The target is a Maf-like protein from seed plants (Spermatophyta).

Target sequence: MDRVTVNVYKLSYGSCLMLNLLDLEVVVYEGVIREKPSSKEEARQFIKGYSGGRAATVGSVLVTNLTTGTRRGEWDRVEIYFREIPDEVIEKLVDEGVVLYVAGGLIIEHPLILPFIEKVEGTTDSVMGLPKALTEKLIHEVL

Starting binder sequence: DVTTWIINVILRRGDKIYSAHVVLDPKGDVTTEFENEEIKSLDDADAYRKLRETIADMTWLLKLLQ

Predicted complex (target, then binder):
């Protein structure tokens, strides 16, 4: 599971504003958290399961204003609906091997998968880790 | 105003830590430096890909903070 921390420093005329952002994201399929595939066969089975179905990403964001100590946190869920994915596309993805290094074997922005995304309920930037709208809201709440 | 913004982005994946700094100087020039970028595995390459994508989105954060 990847953890992303962003630290922000403002330096001007002896003032320093510090923000700490923590982002955690998981893939959920049929109520189960899916981590990185352990093998090409597991990756193939993951992606086959998405074909004609759906998967979700759940991300959490925690923002801390280190100057004031104010902290706000929230989570974001994105539902991803797939068209049928041809077996030949699945094999190309598995043979490429990059899907072995991501949660659930899921890279929705990948050129081979993108044509088979039916819809996304949420934003695609949440799937890439940092949900911009949620993060912006939380930053406003701690400033 | 002579504000410099520094954004430190840290990705932790298991026992490994990958990081970069983004500096926005007062002129508006943005520089990015990846710390100790040694790619020894496909896992390292993917981690740095994710780190680069996270950093590419930092423009909106800088606009928000200004």

All structures and binding outcomes here are computed predictions, not laboratory measurements.

How does the starting binder, the first parent, respond to R13N and M58K? Its strand residue R13 forms a salt bridge with target D2, and its helix residue M58 grazes target V6 and L130.

Prediction: The design underperforms in silico, so the parent stays. It cannot be placed reliably on the target, which leaves no contacts to interpret, and neither mutation can be blamed alone.

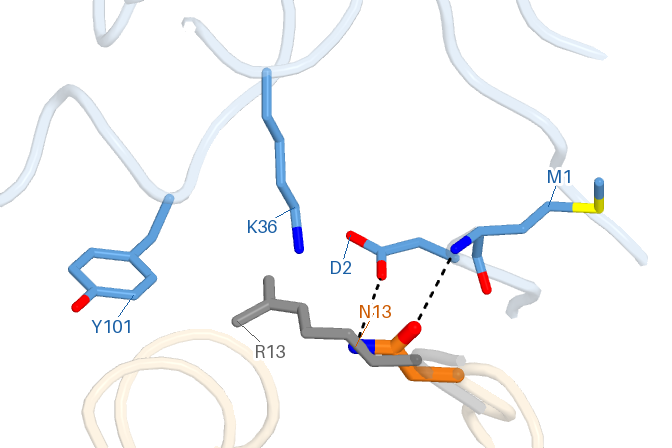
R13N near target M1, D2, K36 and Y101, with the old side chain gray, the new one orange and target residues blue. Dashes in these pictures mark polar contacts in a single prediction; the discussion ignores those that don't recur across predictions.

What does L65W do in the binder's helix, where the leucine rests against target V8?

Prediction: It matches the parent in silico and is not kept. The tryptophan lies against target L19, I139, H140 and L143 and hydrogen-bonds to H140, but the broader contact brings no predicted advantage.

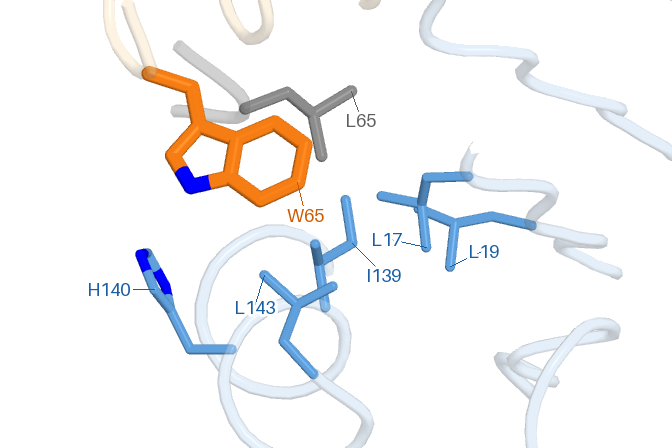
L65W near target L17, L19, I139, H140 and L143, with the old binder overlaid on the new pose.

In the binder's strand, I7 touches target V8 and R13 pairs with target D2. What follows from I7Y with R13L?

Prediction: The design ties in silico, and the parent stays. The tyrosine covers target V6 and V8, while the leucine loses the salt bridge and only skims target K36. The effects may cancel, or both may be small.

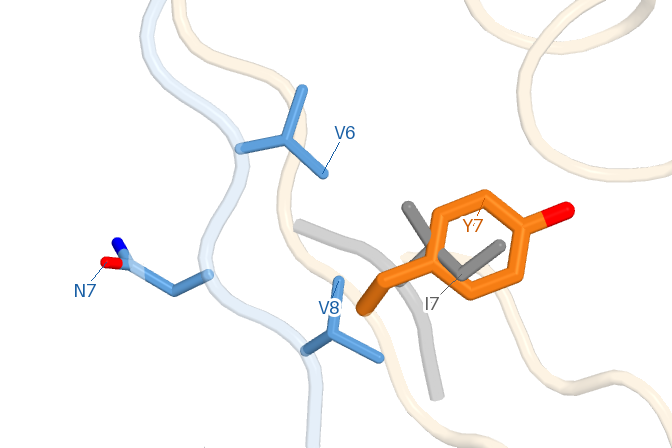
I7Y beside target V6, N7 and V8.

Binder V2 sits in a loop and brushes target L11 and S12. Does V2N make a difference?

Prediction: V2N outperforms the parent in silico and is carried forward. The asparagine only grazes target L11, S12 and Y13, while binder L61 gains contact with target E136. A polar residue may suit this loop, but the contacts do not clearly explain the gain.

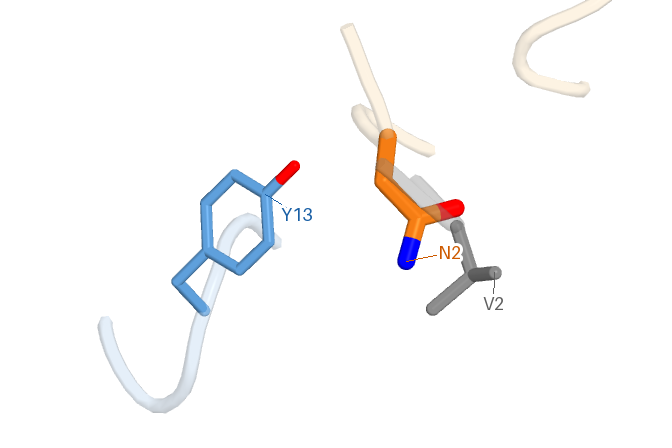
V2N beside target Y13.

In this parent, the binder's helix residue D46 has no consistent contact with the target. How does D46V fare?

Prediction: It outperforms in silico by a wide margin and becomes the parent. The valine packs against target Y101. Binder R13 also gains a hydrogen bond to that tyrosine's backbone, and binder R49 a salt bridge with target E109. A nonpolar side chain probably suits the aromatic ring better than a carboxylate, which is costly to strip of water.

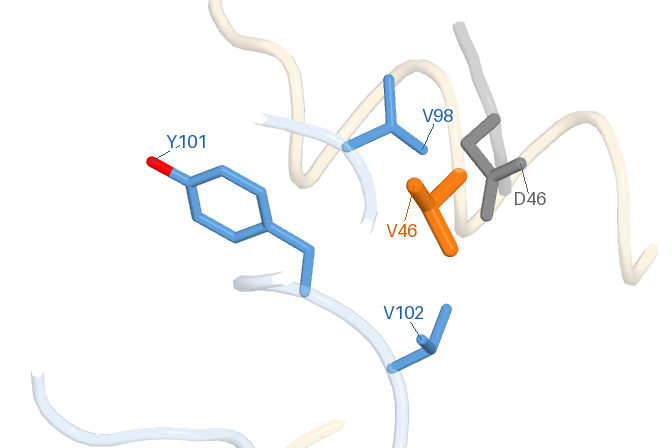
D46V with target V98, Y101 and V102.

Farther along the binder's helix, L61 contacts target T135 and E136, and L64 just reaches target E136. What comes of L61V with L64R?

Prediction: The pair outperforms the parent in silico, and both mutations are kept. The valine sits against target K132 and E136, and the arginine forms a salt bridge with that glutamate. Charge pairing is a plausible reason, though neither mutation is tested alone.

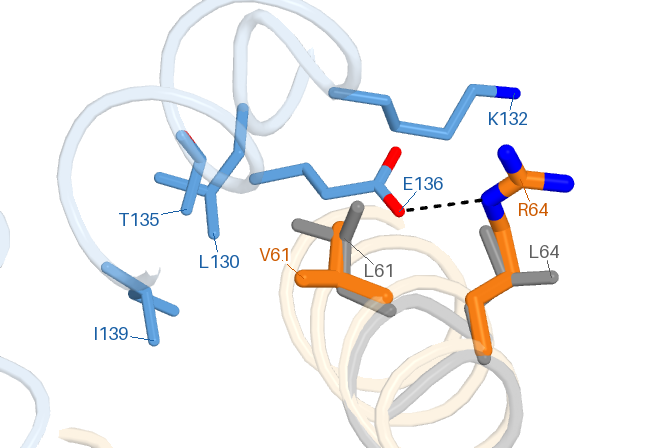
L61V and L64R with target L130, K132, T135, E136 and I139.

Binder N8 pairs backbone to backbone with target N7. Binder D57 forms a salt bridge with target K132 and a hydrogen bond to the backbone of target L130. What happens with N8F and D57N?

Prediction: The result is level in silico, and neither is kept. The phenylalanine preserves the strand pairing and adds contact with target Y9. The new asparagine retains the hydrogen bond but loses the salt bridge, which appears dispensable in this combination.

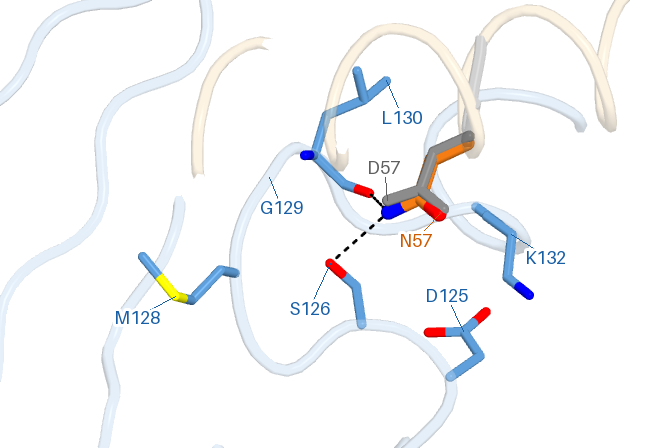
D57N with target D125, M128, G129, L130 and K132.

R49E reverses a charge on the binder's helix, where the arginine leans on target M128. What is the effect?

Prediction: The design performs like the parent in silico and is set aside. The glutamate makes no lasting target contact, suggesting that the arginine's packing contributes little.

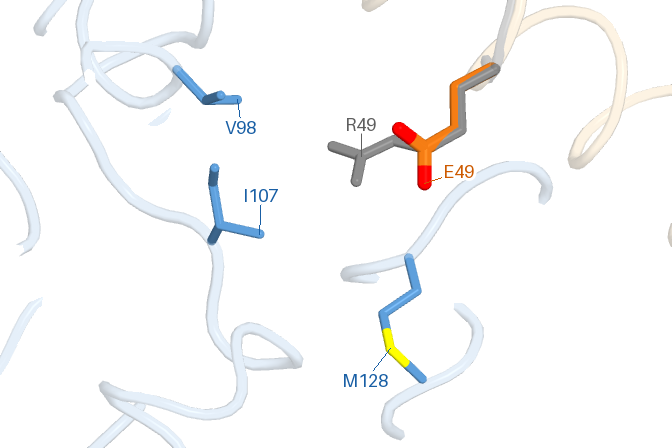
R49E near target V98, I107 and M128.

On the binder's helix, D43 touches target Y101, while E53 touches target M128 and lies near the like-charged target E109. How do D43E and E53N fare together?

Prediction: They match the parent in silico and are dropped. Binder E43 still touches target Y101 and forms a salt bridge with target K36, and binder N53 hydrogen-bonds to the backbone of target M128. Lost packing on that methionine may offset the more favorable charges.

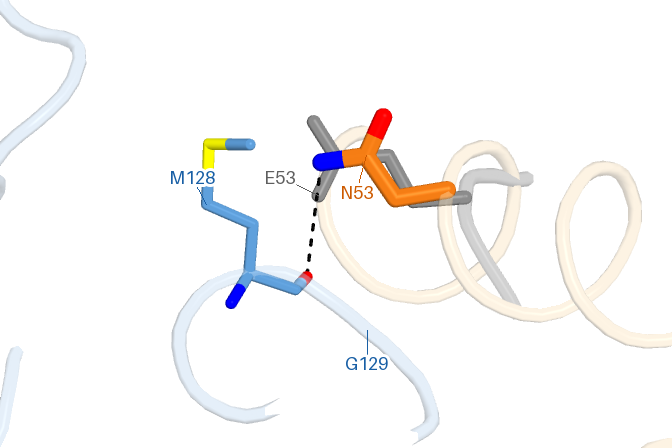
E53N beside target M128 and G129.

Binder R13 now has both a salt bridge with target D2 and a hydrogen bond to the backbone of target Y101. What does R13P do?

Prediction: It underperforms severely in silico and is discarded. Both interactions vanish, and binder L11 and K50 also lose contact with target D2. Since leucine is tolerated here alongside I7Y, the likelier cause is proline itself, whose ring restricts the backbone and removes an amide hydrogen from the strand.

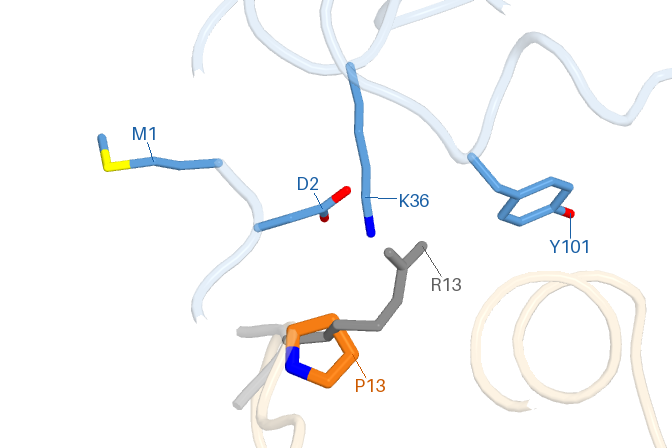
R13P near target M1, D2, K36 and Y101.

The binder's strand residue W5 lies across target V8 and K10. How does W5D compare?

Prediction: The two are comparable in silico, so tryptophan stays. The aspartate still touches target V8 and forms a salt bridge with target K10, which may compensate for the missing ring.

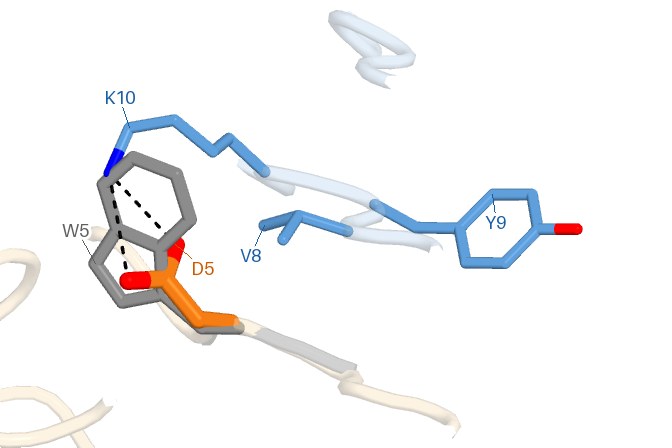
W5D with target V8, Y9 and K10.

In the binder's helix, R49 contacts target M128 and L62 contacts target V8. What results from R49G with L62Y?

Prediction: This design underperforms heavily in silico, and the parent stands. Neither new residue holds a target contact, and binder E53 and T54 lose their packing on target M128 and L130, respectively. Glycine may loosen the helix, or tyrosine may fit poorly in leucine's place; the two cannot be separated here.

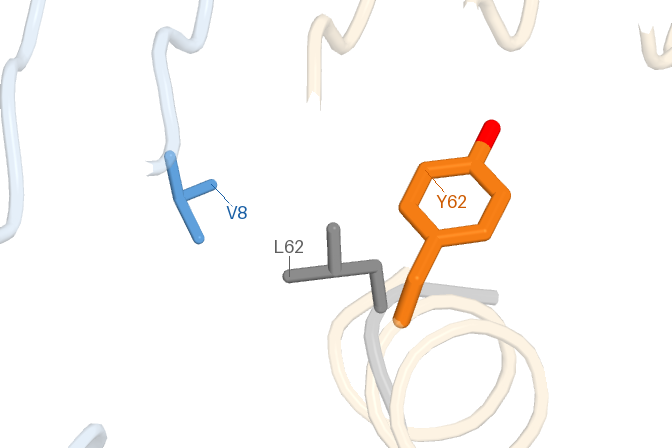
L62Y near target V8.

What about N8L alone, at the binder strand position whose backbone hydrogen-bonds to target N7?

Prediction: N8L underperforms in silico and is not kept. The backbone pairing survives, so the contacts do not explain the loss. Hydrophobicity alone is an unlikely cause, because phenylalanine is tolerated here alongside D57N.

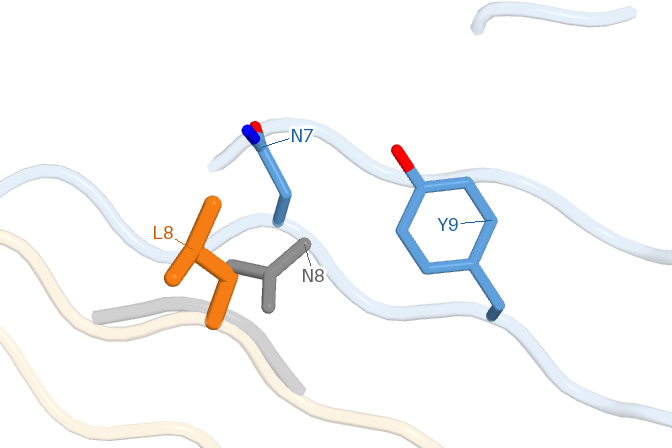
N8L beside target N7 and Y9.

Binder I7 only skims target V6, N7 and V8 in this parent, and binder E53 rests on target M128 near target E109. How does I7F with E53Y turn out?

Prediction: The design outperforms in silico and becomes the parent. The phenylalanine packs against target V6 and V8, and the tyrosine against target E109 and M128. Fuller packing and relief of charge repulsion may both help, but neither mutation can be credited alone.

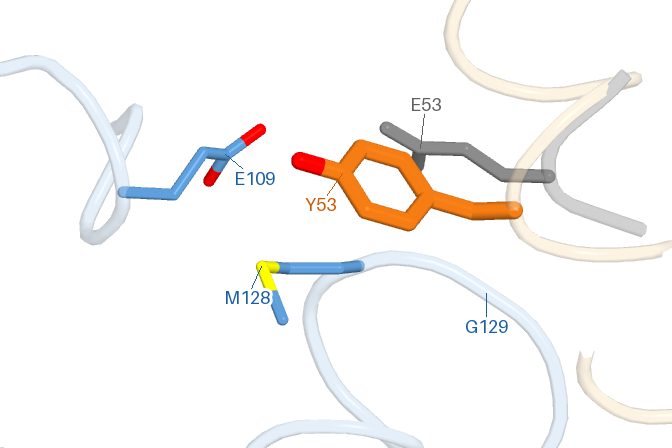
E53Y with target E109, M128 and G129.

The binder's loop residue N2 lightly touches target L11, S12 and Y13. What does N2E change?

Prediction: In silico the design is on a par with the parent, which stays. The glutamate settles against target Y13, but this peripheral contact seems to add little.

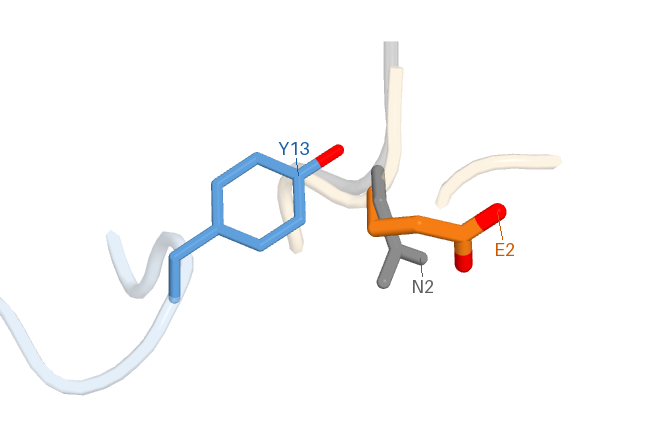
N2E beside target Y13.

T54H puts a larger side chain on the binder's helix, where threonine grazes target V4, G129 and L130. How does it perform?

Prediction: It draws level in silico and is not adopted. The histidine packs against those residues and hydrogen-bonds to target D23. Binder Y53 loses contact with target E109, however, so the changes may balance.

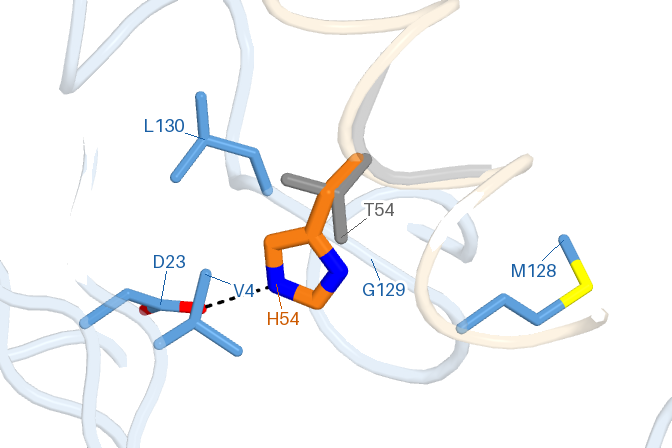
T54H among target V4, D23, M128, G129 and L130.

Binder T3, in a loop, touches target K10 and hydrogen-bonds to target S12. Binder R13 engages target D2 and Y101, close to the like-charged target K36. What follows from T3I with R13A?

Prediction: Performance is essentially unchanged in silico, and the parent stays. The isoleucine keeps only the contact with target K10, and the alanine scarcely reaches target D2 and K36. This again suggests that the arginine's salt bridge is not essential.

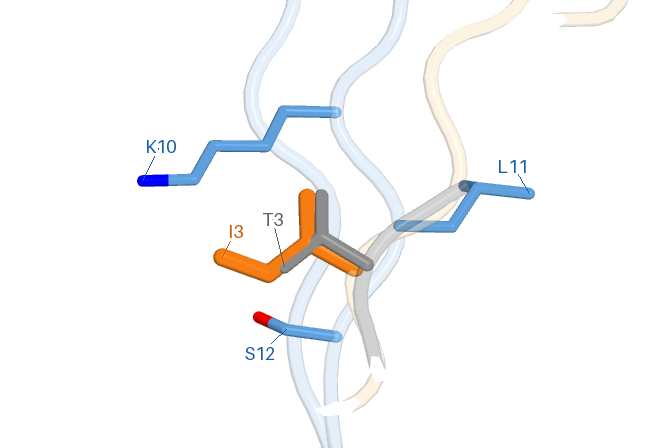
T3I with target K10, L11 and S12.

Binder N8 pairs with the backbone of target N7, and binder L65 now rests on target I139 and H140. How do N8Q and L65F fare?

Prediction: They tie with the parent in silico and are not kept. The glutamine maintains the pairing, while the phenylalanine adds contacts with target E136 and L143. As with tryptophan, extra bulk at this end of the helix shows no evident benefit.

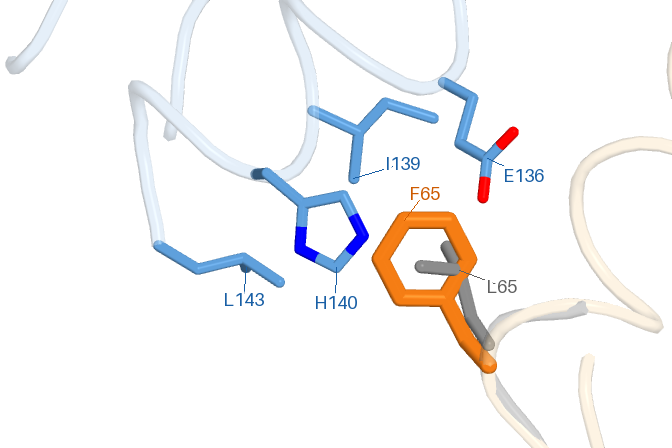
L65F with target E136, I139, H140 and L143.

What happens when W5F shrinks the binder's ring that lies on target V8 and K10?

Prediction: The design matches the parent in silico, and tryptophan is retained. Phenylalanine covers the same target residues, so the larger ring appears unnecessary.

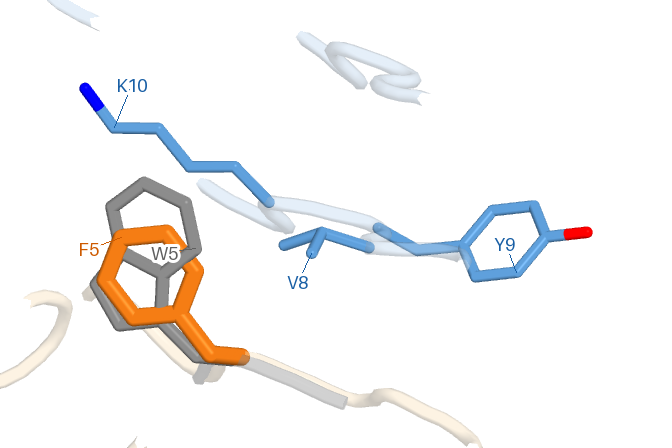
W5F with target V8, Y9 and K10.

The best design overall carries V2N, I7F, D46V, E53Y, L61V and L64R. It far outperforms the starting binder in silico, and its interface is predicted with confidence.

Final binder sequence: DNTTWIFNVILRRGDKIYSAHVVLDPKGDVTTEFENEEIKSLDDAVAYRKLRYTIADMTWVLKRLQ

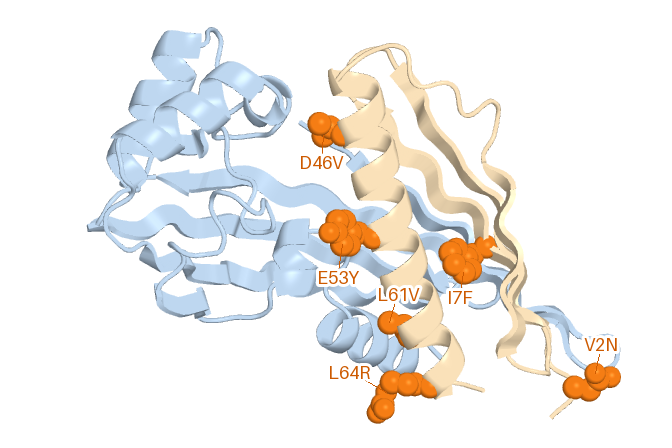
The final complex, with the target pale blue, the binder pale orange and side chains that differ from the start as orange spheres.

The predictions favor a binder that pairs a strand with the target's strand and lays a helix alongside. Binder positions 4, 6, 8, 10 and 12 make backbone hydrogen bonds to target L11, Y9, N7, T5 and R3, respectively. On the helix, the clearest preference is for nonpolar valine over aspartate at position 46, against target Y101 and V102. Aromatic residues at binder positions 7 and 53 are favored as a pair, the first over target V6 and V8 and the second over target E109 and M128. So are valine at binder position 61 and arginine at 64, both beside target E136. At binder position 2, polar side chains appear preferable to valine.

The predictions argue against proline at binder position 13, leucine at 8, and glycine at 49 combined with tyrosine at 62. Binder positions 5, 54 and 65 tolerate the substitutions tried, but added contacts there bring no gain in predicted binding.